# Designing a minibinder for an archaeal Mrr domain

The target is a restriction endonuclease type IV Mrr domain-containing protein from a Candidatus Bathyarchaeota archaeon.

Target sequence: MSIRRSRTQPYEKGRGFEYKVKRHLEGVGYTVFRSGGSRGPADLVAIKRDEVLLIQCRLHGYLNPKRRERLRVLAGNLGARAILAYREGRRLTLEVIWGGGGGGGR

Starting binder sequence: SLRRGLFFAILMFENGDEDLKKIREEAKEFWEKNKNVSDEEFEKRLVKFAKEIDKKYFGEDDQ

In silico complex, binder last:
């Protein structure tokens, strides 16, 4: 996929993985907002008609247990899904931490 | 729901940088103005709002 960067800034390049996750989710129909801070409970909020995703983006796939639980609890309270997005080799992986698609079972 | 999702996105913008604080205020205004429209109309307006935010604050072109 070719990327056009007509208004590139240095720290936008440093945030490339989060941007890649955002673009991927937009490509499958989500409206995506960035939280903008490392202190927030999620890096991205992705919204569809009947679905809210709370996403932490971690390039190397590690989210410490306290932050993982915080995201899970927040998602449960909101009726949202908690997602850890990471790169595994060259592949973007979206791991569901909480709120899988079973519906009836939670 | 789309409304609840946006409300929590607004709360998460609380600790963002200066541009994201501006985004938070715009999202709150959007939410207040549109909280009583139908779900279908809210979704249509939310998609447009998100594109405007991307363009205004992140300089992103649609692809």
């Amino acid at each position: 996929m070719s990327i056009r960067r007509s208004r590139t800034q240095p720290y936008e390049k440093g945030r490339g993985f989060e941007y890649k996750v955002k673009r991927h989710l937009e490509g499958v129909g989500y409206t995506v907002f960035r939280s903008g801070g490392s202190r927030g409970p999620a890096d991205l909020v992705a919204i569809k008609r009947d679905e809210v995703l709370l996403i932490q983006c971690r390039l190397h796939g590690y989210l410490n247990p306290k932050r993982r639980e915080r995201l899970r609890v927040l998602a449960g309270n909101l009726g949202a899904r908690a997602i850890l997005a990471y790169r595994e080799g060259r592949r973007l992986t979206l791991e569901v931490i909480w709120g899988g698609g079973g519906g009836g079972g939670r | 729901s789309l409304r609840r999702g946006l409300f929590f996105a607004i709360l998460m913008f609380e600790n963002g940088d200066e541009d994201l604080k501006k985004i938070r205020e715009e999202a709150k205004e959007f939410w207040e103005k549109n909280k009583n429209v139908s779900d279908e109309e809210f979704e249509k307006r939310l998609v447009k709002f998100a594109k405007e935010i991307d363009k205004k604050y992140f300089g992103e072109d649609d692809q």

All structures and binding effects here are computed estimates that only experiments could confirm.

## The binder's helices

What happens with F13H+A50S+D54L, spanning the binder's first and third helices?

Prediction: The design ranks lower than the start, which remains the working design. Two hydrophobic side chains become polar and an acid becomes hydrophobic. Neither sequence has a reliable placement on the target, so contacts cannot explain the difference.

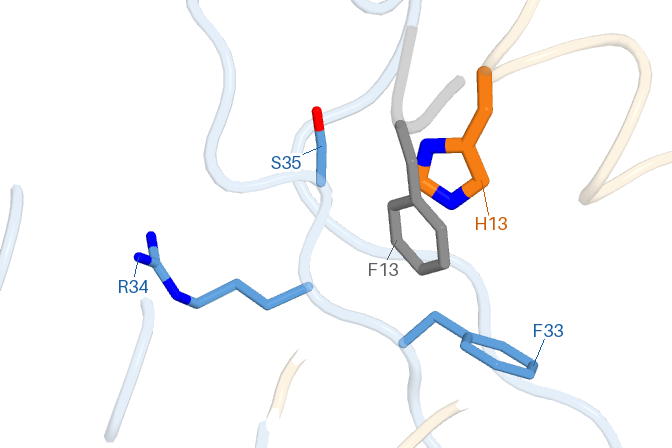
F13H beside target F33, R34 and S35, with the old side chain gray, the new one orange and the target's residues blue. Each close-up shows one of several predicted models, with close polar atoms joined by dashes; the text counts only contacts that most of the models share.

How does L46A+D54S fare in the third helix?

Prediction: Predicted affinity falls. Alanine gives up most of leucine's nonpolar surface and serine removes a negative charge, but the binder's position is still too uncertain to blame either.

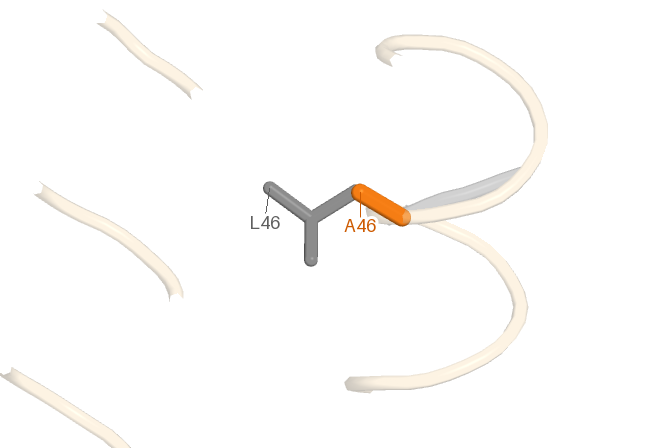
L46A, with no target residue near enough to draw.

What about M12A+D17N+L46I, touching the first helix, the following loop and the third helix?

Prediction: This design is inferior by the score. It shortens methionine, neutralizes an aspartate and moves a branch closer to the backbone, without yielding a convincing complex.

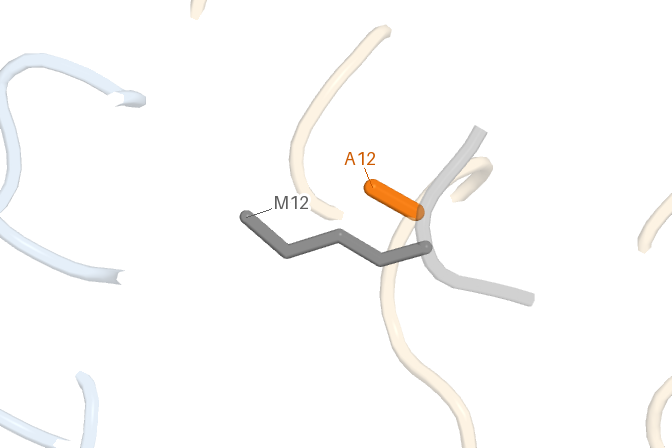
M12A, with no target residue within drawing range.

What does L2W+F8W+F13Y do in the first helix?

Prediction: The ranking is about level, and the start is retained. Large aromatic rings offer more surface to bury, yet these produce no dependable binding arrangement.

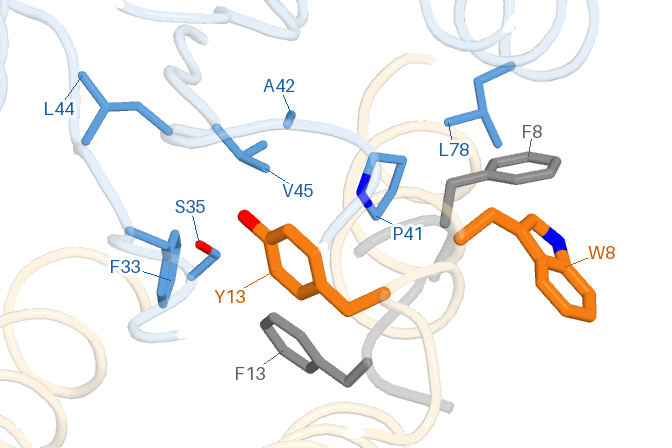
F13Y and F8W, with target residues including F33, S35, P41, V45 and L78.

Where does L20I+L46K+A50M, in the second and third helices, leave the design?

Prediction: Predicted affinity decreases. Position 46 takes on a charge and position 50 grows much longer. Placement remains unresolved, so the cause is unclear.

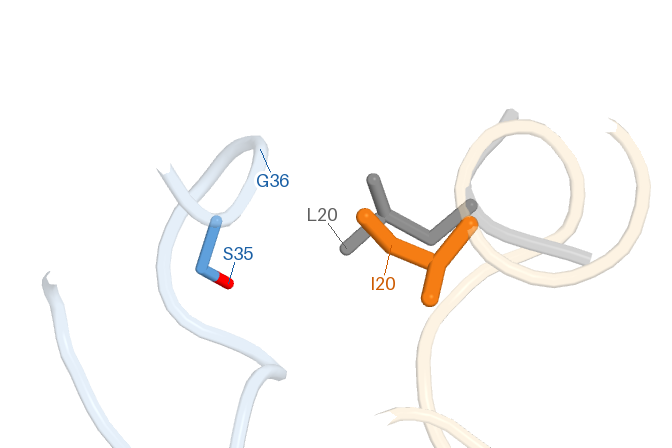
L20I near target S35 and G36.

How does the model respond to G5A+V47K+A50L?

Prediction: The design ranks lower. Two small helical residues gain bulk and a valine becomes a long, charged lysine. There are no trustworthy contacts to separate their effects.

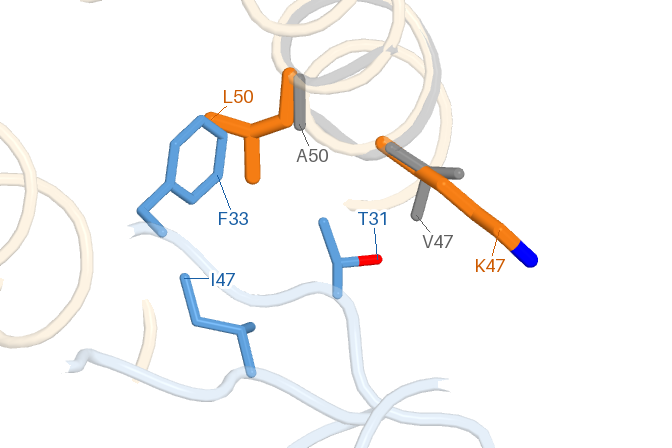
A50L and V47K with target T31, F33 and I47.

What follows from E43D+K55D, both in the third helix?

Prediction: Predicted affinity falls. Aspartate generally suits helices less well than glutamate or lysine, which might matter, though no settled interface is available to support that explanation.

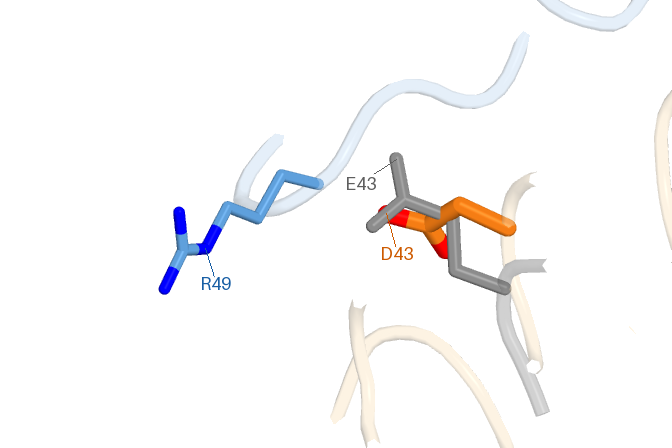
E43D beside target R49.

And what of G5A+L46I+D54S?

Prediction: It is inferior by the score, so the start stays. Each change has appeared in another combination, and this grouping also leaves the binder without a definite position.

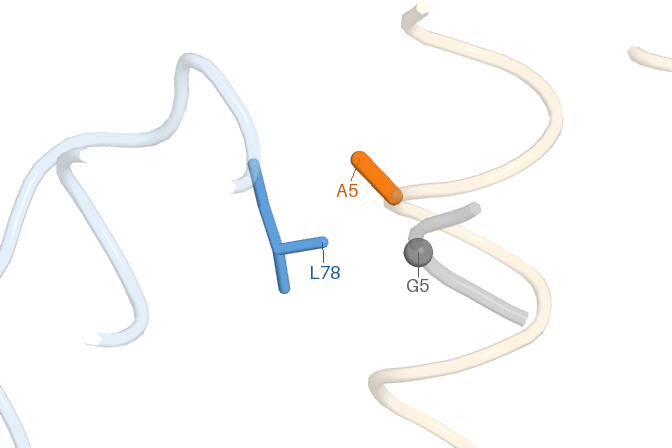
G5A near target L78.

## Positions 46 and 47 and the chain ends

What does V47K do alone in the third helix?

Prediction: The modelled interface improves, and this becomes the working design. The binder now has a credible placement, in which its K47 hydrogen-bonds to the backbone of target G29 and to target T31, where a loop leads into a strand. Valine has neither the reach nor a side-chain donor for such bonds, so lysine plausibly helps anchor the helix.

The same lysine was present in G5A+V47K+A50L. One or both of its companions there apparently cancelled the benefit.

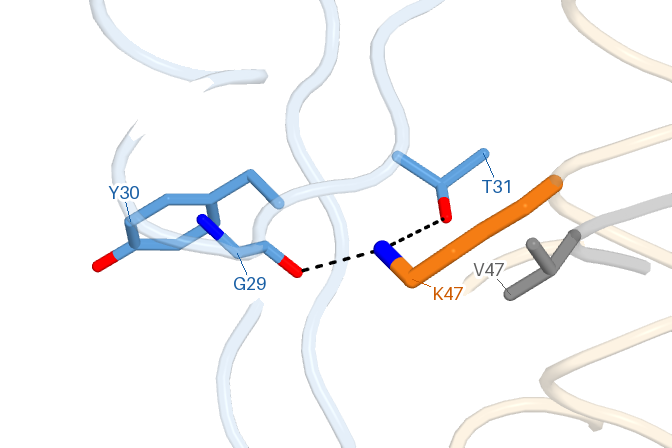
V47K with target G29, Y30 and T31.

With K47 in place, how does L2Y+L46F compare?

Prediction: Predicted affinity falls sharply. In the working design, binder L2 rests against target I47, K48 and R49, with a hydrogen bond between its backbone and that of R49. Binder L46 lies on target T31 and F33. With aromatic rings at both positions, the placement becomes unreliable. Crowding is a reasonable guess, although either change could be responsible.

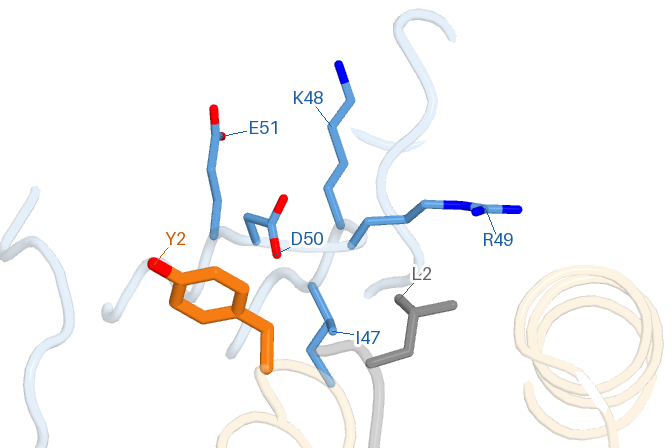
L2Y with target I47, K48, R49, D50 and E51.

What comes of S1W+L46S+D61R, changing both ends and the third helix?

Prediction: The modelled interface deteriorates badly, and no clear complex remains. Binder S1 had a backbone hydrogen bond to the backbone of target R49, while binder D61 had no lasting contact. Serine at 46 is small and polar, a poor substitute for leucine against target T31 and F33. That may contribute, as may the bulky tryptophan or the charge reversal.

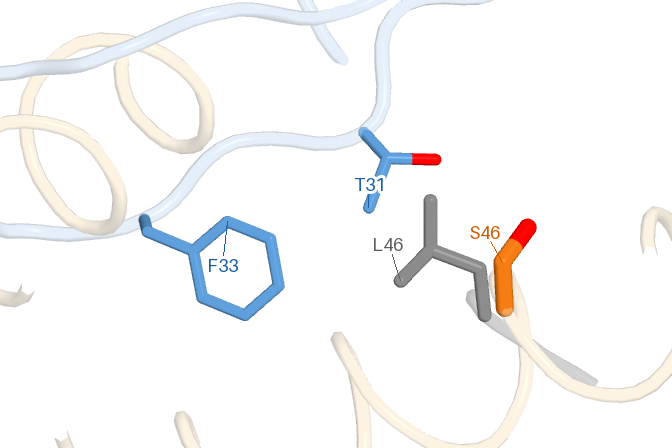
L46S beside target T31 and F33.

How about L46F+E60H, in the third helix and the tail?

Prediction: This design ranks far lower, and the binder's position again becomes uncertain. Besides replacing the leucine on target T31 and F33, it exchanges binder E60, which lay against target Y19, for a shorter, mostly neutral side chain. Both designs containing L46F suffer heavily, casting suspicion on the ring without isolating it.

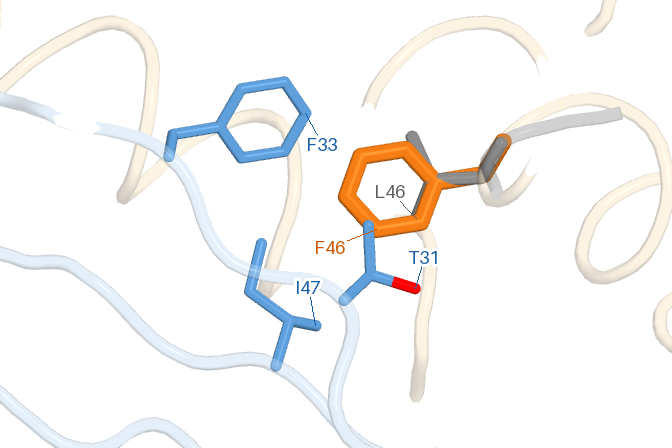
L46F with target T31, F33 and I47.

## Positions 12 and 58 and their companions

What is the effect of D19T+F58Y, in the second and third helices?

Prediction: Predicted affinity rises, and both changes join the working design. Binder position 19 has no persistent target contact as either aspartate or threonine. Binder Y58 lies against target R34, just as phenylalanine did. An aromatic face suits arginine's flat, charged group, and tyrosine keeps that face while adding a hydroxyl. The contacts show no new bond from either position, so they do not tell us which change helps.

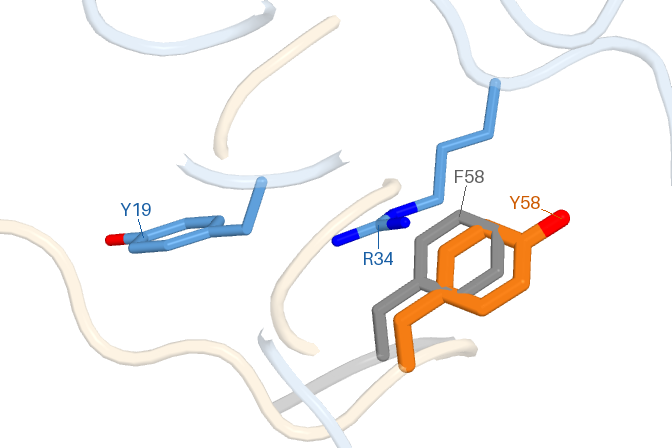
F58Y with target Y19 and R34.

Does M12L, in the first helix, make a difference?

Prediction: Predicted affinity is essentially unchanged, and the working design keeps methionine. Binder M12 touches target V45 and L74, and leucine keeps those neighbors while adding target S35. Both side chains are hydrophobic and similar in size, so they seem to serve this patch about equally.

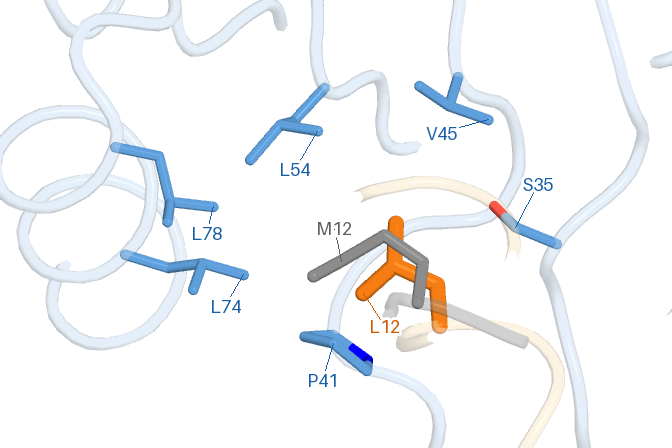
M12L among target S35, P41, V45, L54, L74 and L78.

What happens with K47S+Y58E in the third helix?

Prediction: Predicted affinity decreases steeply, and the model no longer places the binder reliably. Serine is probably too short to reproduce lysine's bonds to target G29 and T31. Glutamate might look like a natural partner for target R34, but it removes the ring that lay against that arginine. Either loss could matter, and complementary charge does not rescue this pair.

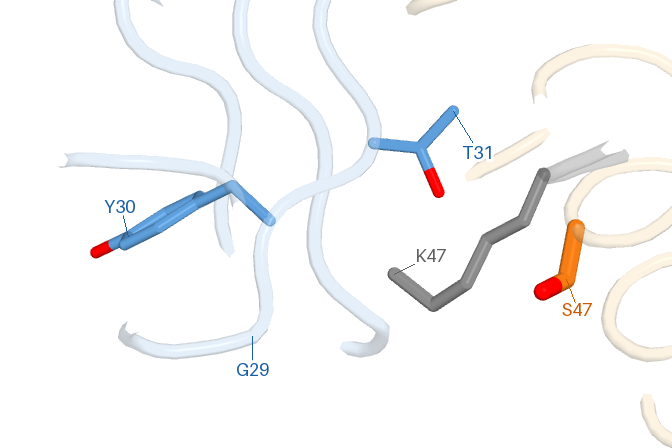
K47S beside target G29, Y30 and T31.

How does L2P+M12L+D17S fare, in the first helix and the loop after it?

Prediction: It is superior by the score, and all three changes enter the working design. Binder P2 touches only target R49, whereas leucine also reached target I47 and K48. Binder L12 now sits on target S35 and P41, in place of methionine's V45 and L74. Position 17 makes no steady contact before or after.

Polar contacts shift too. The backbone of binder S1 trades its hydrogen bond with target R49 for one with target D50, and binder R4 gains a bond to the backbone of D50. Binder E43 exchanges its salt bridge with target R49 for a hydrogen bond to that residue's backbone.

Proline is well tolerated at the start of a helix and may settle this end into the new arrangement. That is an inference: M12L alone made little difference, and neither other change was tried separately.

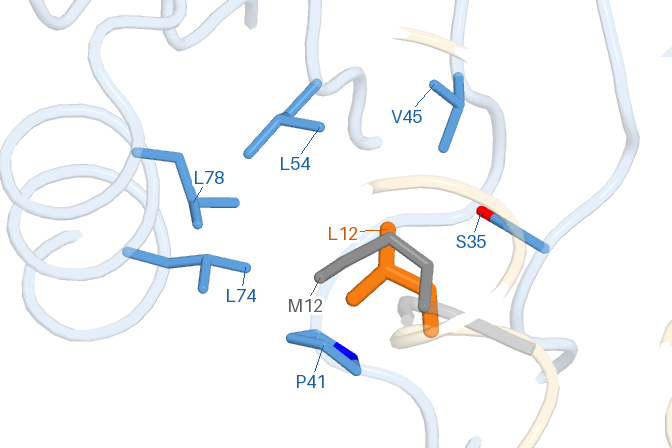
M12L with target S35, P41, V45, L54, L74 and L78.

What does Y58F, restoring the original third-helix residue, do now?

Prediction: The design ranks far lower, so tyrosine stays. Both rings lie against target R34, and the contacts do not explain the gap. Since only a hydroxyl is removed, that group appears important in this sequence, perhaps because it suits the polar surroundings. Phenylalanine was compatible with a credible complex in the V47K design, so the size of the penalty may depend on the other changes.

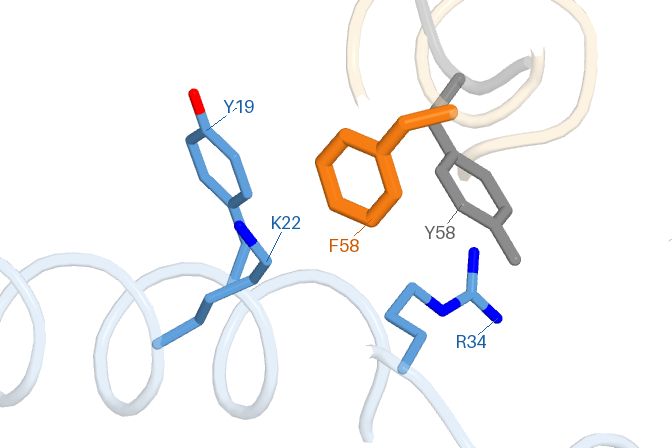
Y58F with target Y19, K22 and R34.

## The whole interface

The best design carries L2P+M12L+D17S+D19T+V47K+F58Y. It ranks far higher than the start and has a confidently predicted interface.

Final binder sequence: SPRRGLFFAILLFENGSETLKKIREEAKEFWEKNKNVSDEEFEKRLKKFAKEIDKKYYGEDDQ

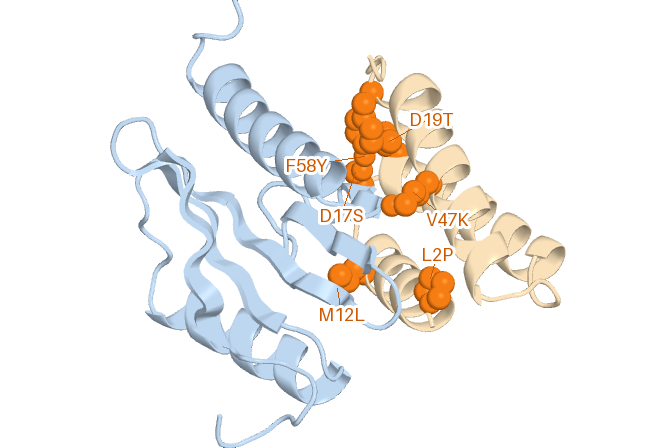
The final complex, with the target pale blue, the binder pale orange and side chains that differ from the start as orange spheres.

What does this target want from a binder? The predictions favor hydrophobic cover for its strands and neighboring surface. Binder L6, F13, L46, F49 and A50 gather around target F33. Binder F8 meets target V52 and L78, A9 meets target V45, and L12, F13 and L20 meet target S35. Leucine and methionine perform similarly at position 12 when compared directly.

Around that center, the predictions favor specific polar partners. The clearest evidence supports a long hydrogen-bond donor, lysine, at binder position 47 for target G29 and T31, and tyrosine at 58 against target R34. Binder D54 forms a salt bridge with target K22, despite lying near the like-charged target E26, and binder E60 pairs with target K22 and R34. Binder S1, P2, R4 and E43 engage the target loop at R49 and D50. These acids and loop contacts have no single-change test behind them.

The predictions disfavor removing the hydroxyl at 58, or shortening K47 while replacing that ring with an acid. They also argue for keeping leucine at 46 and a small residue at 50, since every design altering either ranks lower, though always with other changes alongside.